# Replacements in a two-helix minibinder against an MBL fold metallo-hydrolase

The target is an MBL fold metallo-hydrolase from Eubacteriales.

Target sequence: MSIKVKRYSRGPLGENTYLLTDENTGYKAIIDPGYIGDEVRSEIGDKDNLKFVMLTHGHYDHFYSVEKYLDEYPEVQFVLPKKEIYLFSKNWTQTFGNSAVTCPEADIHVVEGDKIYLGDSVFEFIETPGHTEGGVCIKTGDIVFTGDTLFKLSVGNTSFETGDWETLLYSIKNKLYTLHDDTIIYPGHGASSTIEFEKRANPFV

Starting minibinder sequence: GDDADEAIEEELEAFEERYRERYDFSEREFEFHLEFFDGDDDPAGQEFRRRFRRNYDESLERYRDRLRERYRQ

Folding the sequences together gives this model.
Amino acid sequence: MSIKVKRYSRGPLGENTYLLTDENTGYKAIIDPGYIGDEVRSEIGDKDNLKFVMLTHGHYDHFYSVEKYLDEYPEVQFVLPKKEIYLFSKNWTQTFGNSAVTCPEADIHVVEGDKIYLGDSVFEFIETPGHTEGGVCIKTGDIVFTGDTLFKLSVGNTSFETGDWETLLYSIKNKLYTLHDDTIIYPGHGASSTIEFEKRANPFV
Amino acid sequence: GDDADEAIEEELEAFEERYRERYDFSEREFEFHLEFFDGDDDPAGQEFRRRFRRNYDESLERYRDRLRERYRQ
């Protein structure tokens, strides 16, 4: 597996945006483009290299910059978990900070077990409800992007309307803790970890 | 033994700090996504705090039991 990961932590909640590079082709993907600036553009280089923008879930701090990348990058396709579509309806308009924010329609909607290919790399989507109803983790090789499901020594907030504590714990124990122990966790907020470390040390699950 | 008991106590002190950090972050996150979060008088804020309070004792007991099992072996 040959995916290079670069993390950018920005915005009022320290949301992690991940720029991924398939090292064999130079093709790139972005997971959860939040409050990121121009430095990601410099890293992408040739505009045809960015193939995907993918969301783990539909909260505004994770999709703040999606429209900007769709407008600027001609090859890019927007990937959204199918069960997160409700967060973009009129009744769910997120208004944090300054204004109502809309998100463009996704080109690809994913469900449990779906796969997307970035050059020679494969991304598999794992449905992990609990923080939101339709949130996913995105796995590639021995790496998993956990969004706001599992953090280093913590777990996602379940106090939003479709959040559920027992569902979140079930998702982590049965969908994430069953991955290889060496799997690296890249969360939506905070530092990276491993499945082994969280199984041993996470006080909440 | 006594070394295990001391190790467990240190972990439980860290748990309280971890729980407080999680609460603080989750409150900021909740406020960020709900512009009208108004502290004690806001029904959404009251529900947020109630959910966290309800889960605290269960989380502490689950963690204490896991620590006892870890250090018993």

Everything below, structures and outcomes alike, is computed rather than measured: the rankings are predictions of binding taken from a model's own view of the interface.

## Arg18Gly, Arg22Lys and Phe32Asn

This step makes three replacements in the binder's first helix. In the starting design, the first reference, Arg18 packs against the target's Leu153 and Pro203. Arg22 hydrogen-bonds to the backbone of Val155 and Gly156 and lies against Val155, Trp165 and Phe204. Phe32 sits among Pro12, Leu13, Tyr35, Tyr60, Asp61 and Phe96.

According to the prediction, the Arg18Gly, Arg22Lys, Phe32Asn variant binds the target far worse than the reference, which stays in place. The model finds no placement it trusts, so there are no new contacts to read. Losing the large apolar side chain at 32 may contribute, but the three replacements can't be separated.

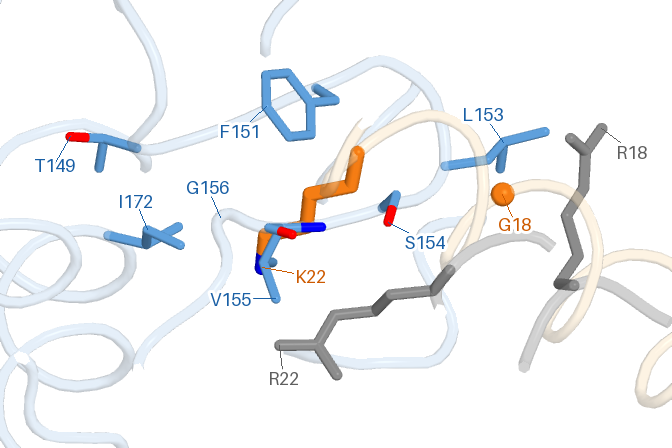
Arg18Gly and Arg22Lys laid onto the earlier design's pose, near the target's Leu153, Val155 and Gly156 (old side chains gray, new ones orange, target residues blue). Here and below, any dashes link polar atoms that lie close in one sampled model; the text goes by what most predictions agree on, which may be fewer bonds.

## Glu29Asn

Glu29, mid-helix in the binder's first helix, packs on the target's Leu13 and Phe160 and hydrogen-bonds to His131 and Asn157. It also lies near Asp148, which carries the same negative charge.

Judged against the reference, the Glu29Asn variant's predicted hold on the target is far looser, and the replacement is dropped. Again the model offers no dependable pose. Asparagine is shorter and uncharged, so it probably can't replace what glutamate does here, even with Asp148 close by.

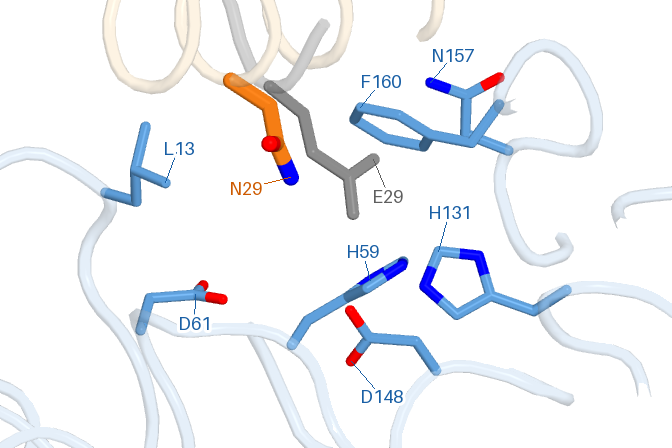
Glu29Asn beside the target's His131, Asp148, Asn157 and Phe160.

## Arg22Trp

Position 22 comes up again, this time alone. The reference still has Arg22, with its hydrogen bonds to the backbone of Val155 and Gly156 and its packing on Val155, Trp165 and Phe204.

The binder is altered by Arg22Trp, and its predicted grip on the target is thereby loosened. The reference stands. Trp22 packs on the target's Trp165 and Phe204 and hydrogen-bonds to the backbone of Val155, but the link to Gly156 is gone. Some contacts appear in the second helix, including one from Asn55 to Thr158, without rescuing the ranking. Tryptophan's bulk may suit this spot poorly.

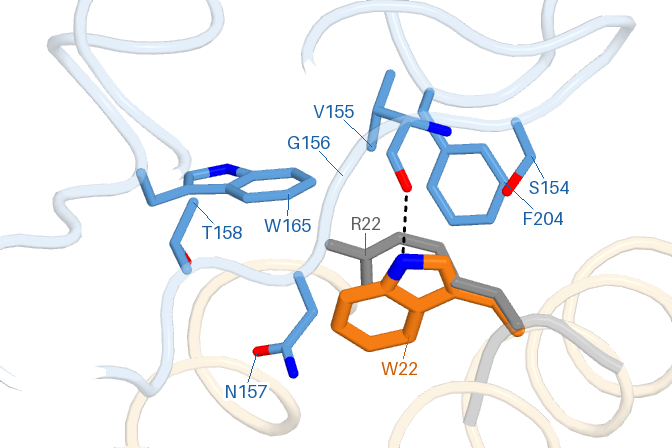
Arg22Trp near the target's Val155, Gly156, Trp165 and Phe204.

## Arg22Tyr

The same arginine, with the same contacts, is now exchanged for a smaller aromatic residue that carries a hydroxyl.

Think of Arg22Tyr as a predicted upgrade to binding; it becomes the new reference. Tyr22 packs on the target's Val155, Gly156, Trp165 and Phe204 and keeps a hydrogen bond to the backbone of Gly156. A likely reason is that tyrosine combines an aromatic face for Trp165 and Phe204 with a polar group, in less space than tryptophan needs.

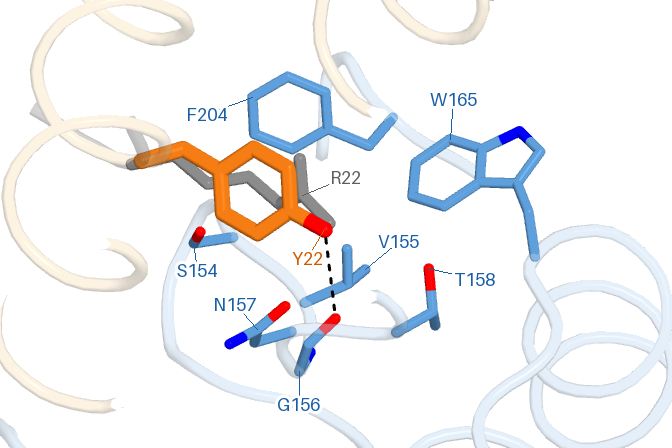
Arg22Tyr near the target's Val155, Gly156, Trp165 and Phe204.

## Tyr19Leu

Tyr19, in the first helix, packs on the target's Phe204.

According to the prediction, the Tyr19Leu variant binds the target worse than the reference, so Tyr19 is kept. Leu19 still packs on Phe204. Elsewhere, the binder's Glu29 loses its hydrogen bond to His131, His33 loses its bond to Asp61, and Asn55 no longer packs on Trp165. Leucine is apolar but not aromatic, which may make it a weaker partner for a phenylalanine.

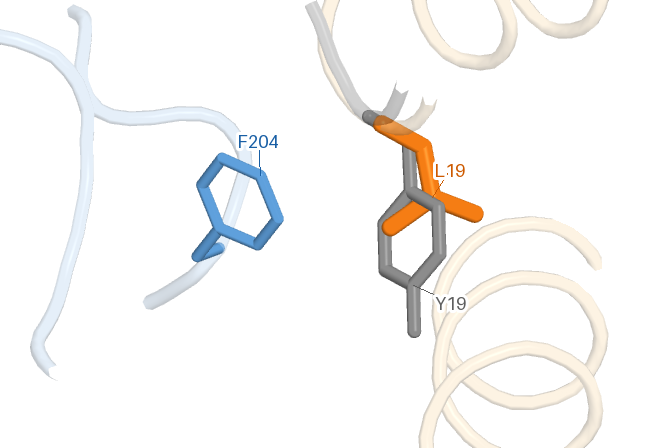
Tyr19Leu against the target's Phe204.

## Asn55Val

Asn55 sits in the binder's second helix, where its polar side chain packs on the target's Trp165.

Judged against the reference, the Asn55Val variant's predicted hold on the target is firmer, and the replacement is carried forward. Val55 stays packed on Trp165, while the binder's Arg18 gains contact with Phe204. An apolar side chain is plausibly a better match for a large aromatic neighbour than an amide is.

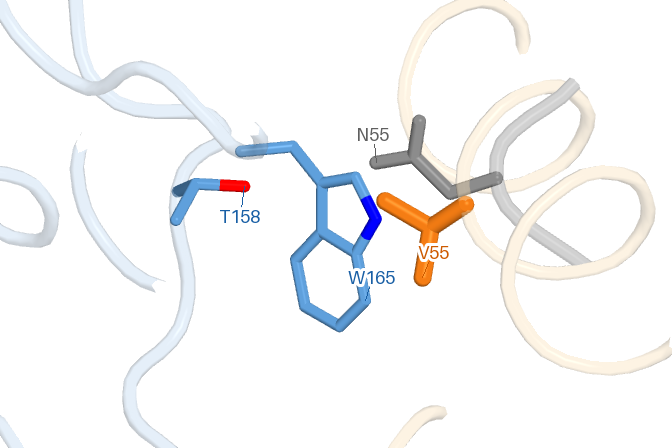
Asn55Val near the target's Thr158 and Trp165.

## His33Asn, Phe36Met and Phe37Leu

His33, near the end of the first helix, packs on the target's His59, Tyr60 and Phe160 and hydrogen-bonds to Asp61. Phe36 and Phe37, in the loop between the helices, have no steady contact with the target.

The binder is altered by His33Asn, Phe36Met and Phe37Leu together, and its predicted grip on the target is thereby loosened. The reference is unchanged. Asn33 keeps only its packing on Phe160, although the binder's Phe25 now reaches Leu13. The smaller, non-aromatic side chain at 33 is a reasonable suspect, but this step doesn't isolate it.

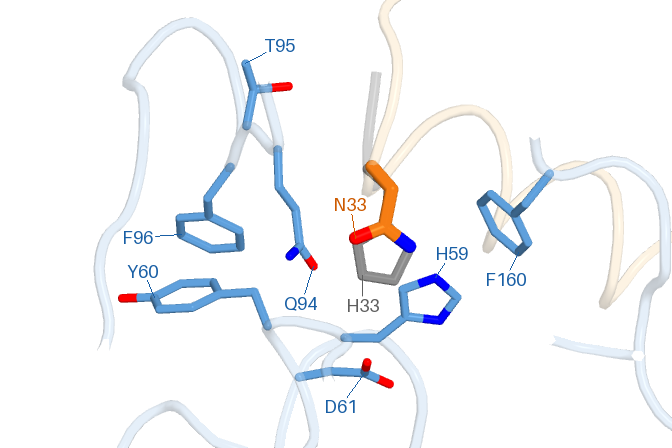
His33Asn near the target's His59, Tyr60, Asp61 and Phe160.

## Phe37Leu

Here one of those loop replacements is tried alone. Phe37 has no steady contact with the target in the reference.

Think of Phe37Leu as a neutral edit for binding, as far as the model can tell; the reference stays as it is. Leu37 doesn't touch the target steadily either. One apolar residue replaces another away from the interface, which fits the flat result.

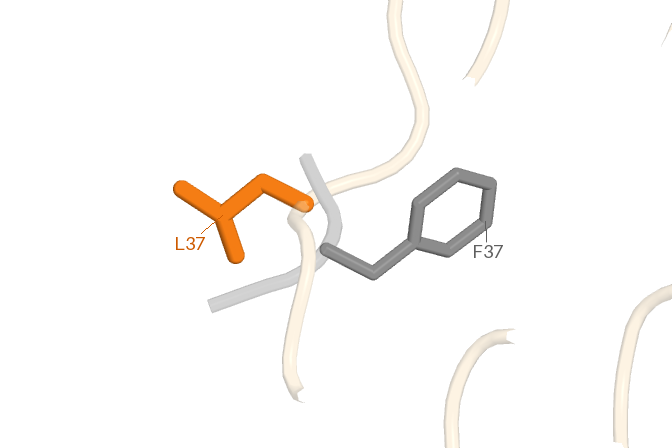
Phe37Leu in the binder's loop, with no target residue close enough to be drawn.

## Arg28Pro

Arg28 lies within the first helix and, in the current reference, makes only marginal contact with the target's Leu13.

According to the prediction, the Arg28Pro variant binds the target far worse than the reference, and it isn't kept. No trustworthy pose emerges. So slight a contact can hardly explain so large a drop. Proline is a poor fit inside a helix, and the likelier cause is damage to the helix that carries much of the interface.

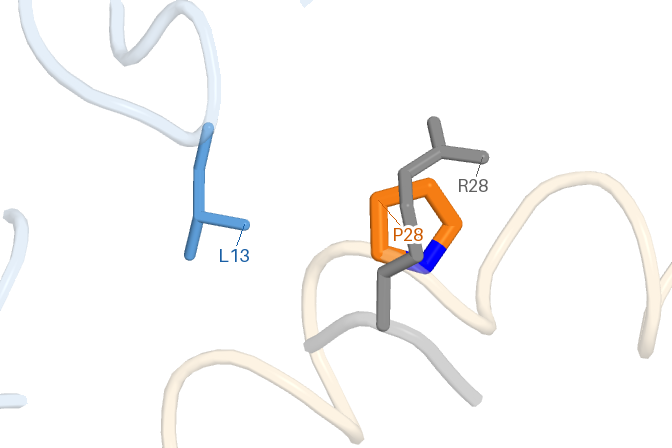
Arg28Pro near the target's Leu13.

## Phe52Gln

Phe52, in the second helix, packs on the target's Asn157.

Judged against the reference, the Phe52Gln variant's predicted hold on the target is neither firmer nor looser, and Phe52 remains. Gln52 hydrogen-bonds to Asn157 and Ser159. The binder's Val55 gains packing on Phe204, while Arg18 loses it and Tyr22 no longer packs on Gly156. Glutamine can offer polar contacts to these polar neighbours, which may offset the lost aromatic ring.

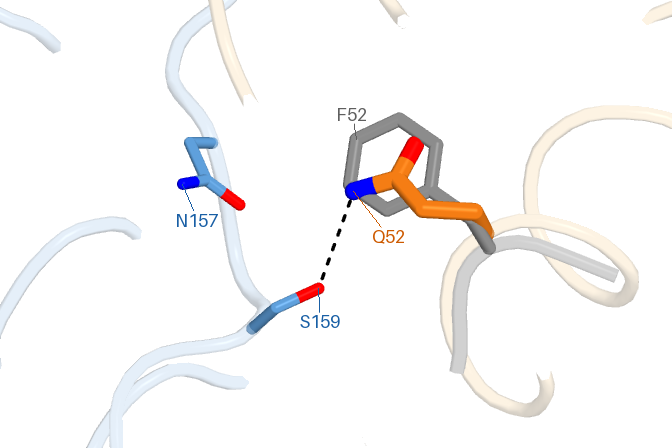
Phe52Gln beside the target's Asn157 and Ser159.

## Phe32Asn, Glu35Asp and Arg70Tyr

Phe32 packs on the target's Pro12, Leu13, Tyr35, Tyr60 and Asp61. Glu35, in the loop, has no steady contact, and Arg70, near the end of the second helix, only grazes Arg200.

The binder is altered by Phe32Asn, Glu35Asp and Arg70Tyr, and its predicted grip on the target is thereby loosened. The reference holds. Asn32 packs only on Leu13 and Phe96, Asp35 brushes Gly97, and Tyr70 touches nothing steadily. The small polar side chain at 32 seems ill-suited to a largely apolar, aromatic pocket, though the other two replacements may share the blame.

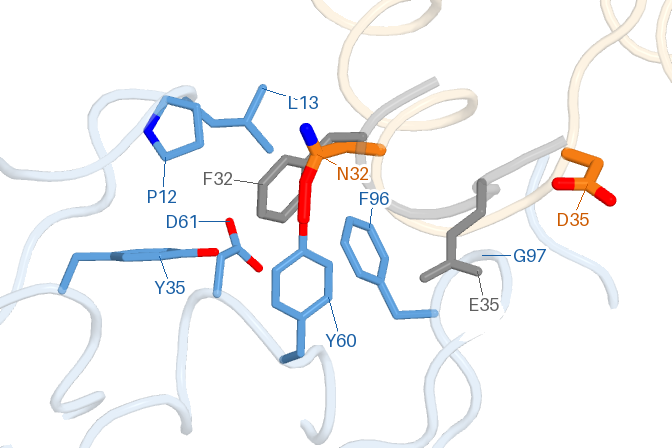
Phe32Asn and Glu35Asp near the target's Pro12, Tyr35, Tyr60, Phe96 and Gly97.

## Phe15Tyr, Phe25Val and Phe32Lys

All three positions are in the first helix. Phe15 packs on the target's Pro203 and Phe204, Phe25 on Phe151 and His189, and Phe32 on the same five residues as before.

Think of Phe15Tyr, Phe25Val and Phe32Lys together as a severe predicted downgrade to binding; none is adopted. The model reaches no confident arrangement. Putting a charged lysine where Phe32 meets apolar and aromatic residues is a plausible contributor, but the combination hides each part's share.

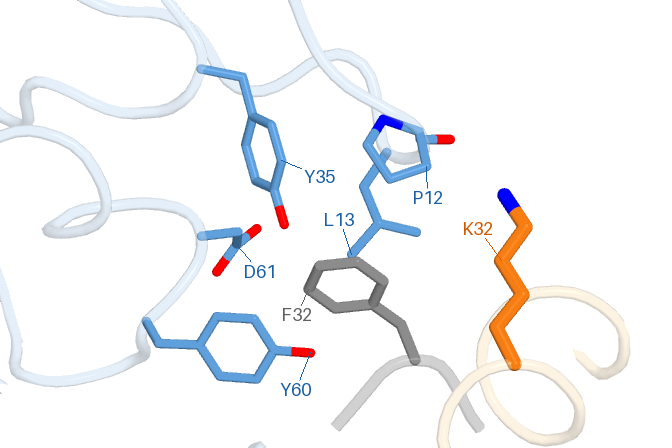
Phe32Lys laid onto the earlier design's pose, near the target's Pro12, Leu13, Tyr35, Tyr60 and Asp61.

## Glu29Gln, Leu34Ile and Phe48His

Glu29 packs on the target's Leu13 and Phe160, hydrogen-bonds to Asn157 and sits near the like-charged Asp148. Leu34, in the first helix, has no steady contact. Phe48, in the second, packs on Ser159.

According to the prediction, the Glu29Gln, Leu34Ile, Phe48His variant binds the target worse than the reference, which is retained. Gln29 now hydrogen-bonds to Asp148 but loses Asn157 and Leu13. Ile34 just reaches Phe96, and His48 adds a hydrogen bond to Ser159. Phe15 and Arg18 both lose Phe204. Removing the charge at 29 eases the clash with Asp148, yet that evidently isn't enough to lift the whole set.

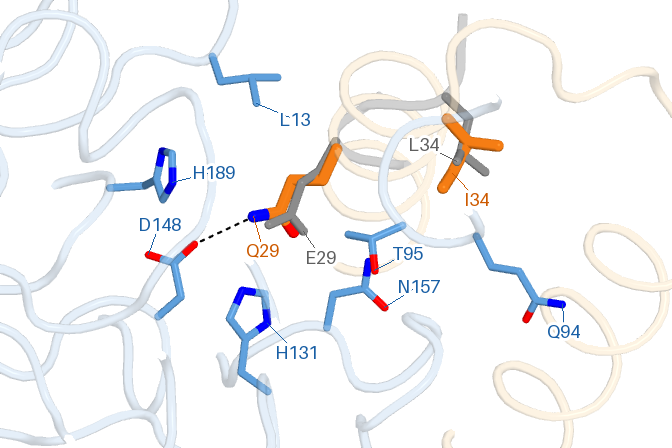
Glu29Gln and Leu34Ile near the target's Leu13, His131, Asp148 and Asn157.

## Asp38Gly

Asp38 is in the binder's loop and has no steady contact with the target.

Judged against the reference, the Asp38Gly variant's predicted hold on the target is looser, so Asp38 stays. Gly38 makes no steady contact either, and the contacts don't explain the result. Glycine's extra flexibility might unsettle the loop, but that is only a guess.

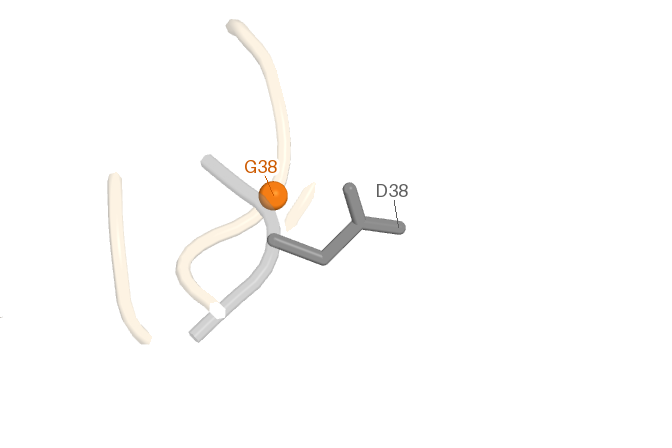
Asp38Gly in the binder's loop, with no target residue close enough to be drawn.

## Tyr19Phe, Glu35Gly and Phe36Met

Tyr19 packs on the target's Phe204, while Glu35 and Phe36, both in the loop, have no steady contact.

The binder is altered by Tyr19Phe, Glu35Gly and Phe36Met, and its predicted grip on the target is thereby tightened. All three move into the new reference. Phe19 still packs on Phe204, and the loop positions still touch nothing steadily. Elsewhere, His33 gains a hydrogen bond from its backbone to Thr95, Leu34 packs on Phe160, and Arg51 loses its bond to the backbone of Gly163. Phe19 keeps the aromatic ring that leucine lacked, but the gain can't be assigned to any one replacement.

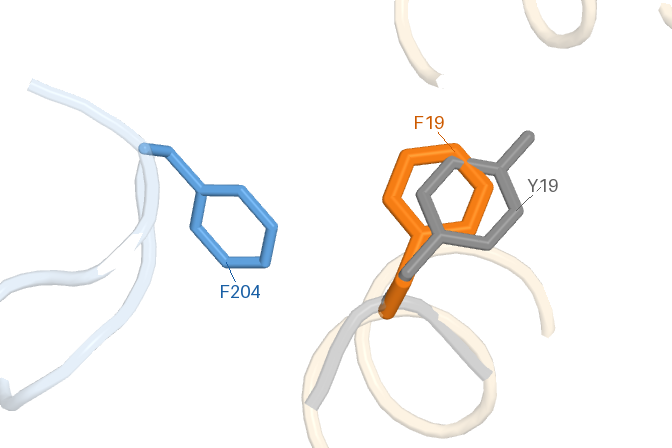
Tyr19Phe against the target's Phe204.

## Arg18Leu, Phe37Leu and Phe52Gln

Arg18 packs on the target's Leu153 and Pro203, Phe52 on Asn157 and Ser159, and Phe37 on nothing steady.

Think of Arg18Leu, Phe37Leu and Phe52Gln together as neutral for predicted binding; the reference is unchanged. Leu18 keeps both of Arg18's contacts, and Gln52 hydrogen-bonds to Ser159. Tyr22 loses its contacts with Gly156 and Trp165, while Val55 and Ser59 gain packing on Phe204. Leucine's apolar side chain suits Leu153 and Pro203, which may be why the charge isn't missed.

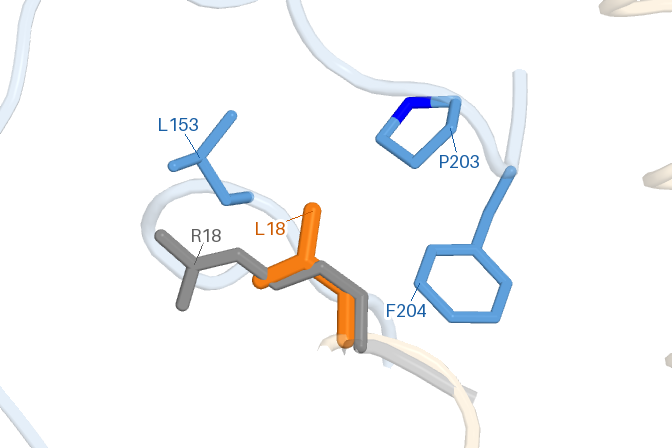
Arg18Leu near the target's Leu153, Pro203 and Phe204.

## Ser26Asn

Ser26, in the first helix, packs on the target's Asn157 and hydrogen-bonds to it through its own backbone.

According to the prediction, the Ser26Asn variant binds the target worse than the reference, and Ser26 is kept. Asn26 preserves both contacts, but Phe15 loses Phe204, and Tyr22 loses Gly156 and Trp165. The larger side chain may crowd a tight spot and disturb its neighbours.

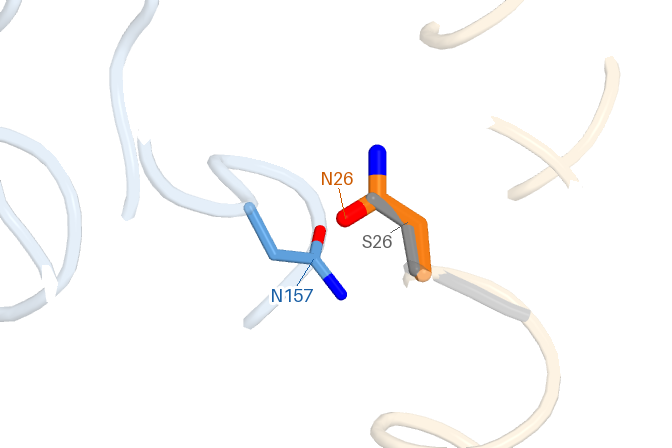
Ser26Asn beside the target's Asn157.

## The final design

The overall best is the reference left standing: the starting design with Tyr19Phe, Arg22Tyr, Glu35Gly, Phe36Met and Asn55Val. It is predicted to bind far better than the start, with a confident modelled interface.

Final minibinder sequence: GDDADEAIEEELEAFEERFREYYDFSEREFEFHLGMFDGDDDPAGQEFRRRFRRVYDESLERYRDRLRERYRQ

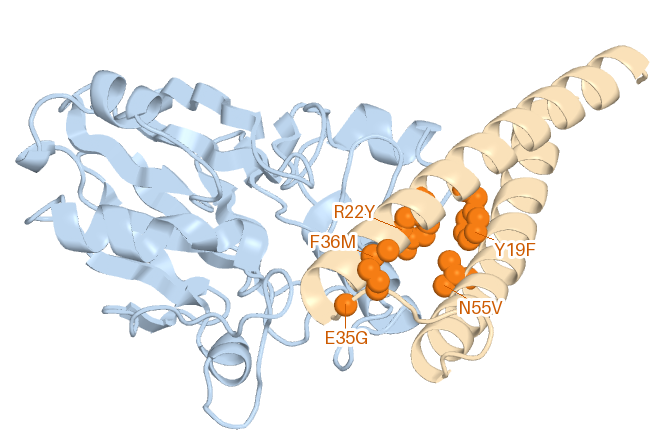
The whole final complex, with the target in pale blue, the binder in pale orange and the side chains that differ from the start as orange spheres.

## What this target wants from a binder

The predictions favor a first helix that carries most of the interface, with the second helix in support. Around the target's Trp165 and Phe204, they favor tyrosine at 22, over both arginine and tryptophan, and valine at 55. An aromatic residue looks preferable at 19: leucine ranks worse alone, while phenylalanine appears only within a successful group.

Phe32 belongs among the target's Pro12, Leu13, Tyr35 and Tyr60. Every set that puts a polar or charged residue there ranks lower, though never in isolation. Glu29 is best kept despite its closeness to Asp148: asparagine alone is strongly disfavored, and glutamine fares worse in company. His33 also looks worth keeping, with less certainty, and Ser26 should stay small.

There is more freedom at 52, where glutamine does as well as phenylalanine, and at 37, where leucine does. Leucine at 18 is tolerated in a group. Avoid proline at 28, inside the helix, and don't assume that loop residues are free to change just because they miss the target: Asp38Gly is predicted to cost binding. Whether Glu35Gly or Phe36Met helps by itself remains open.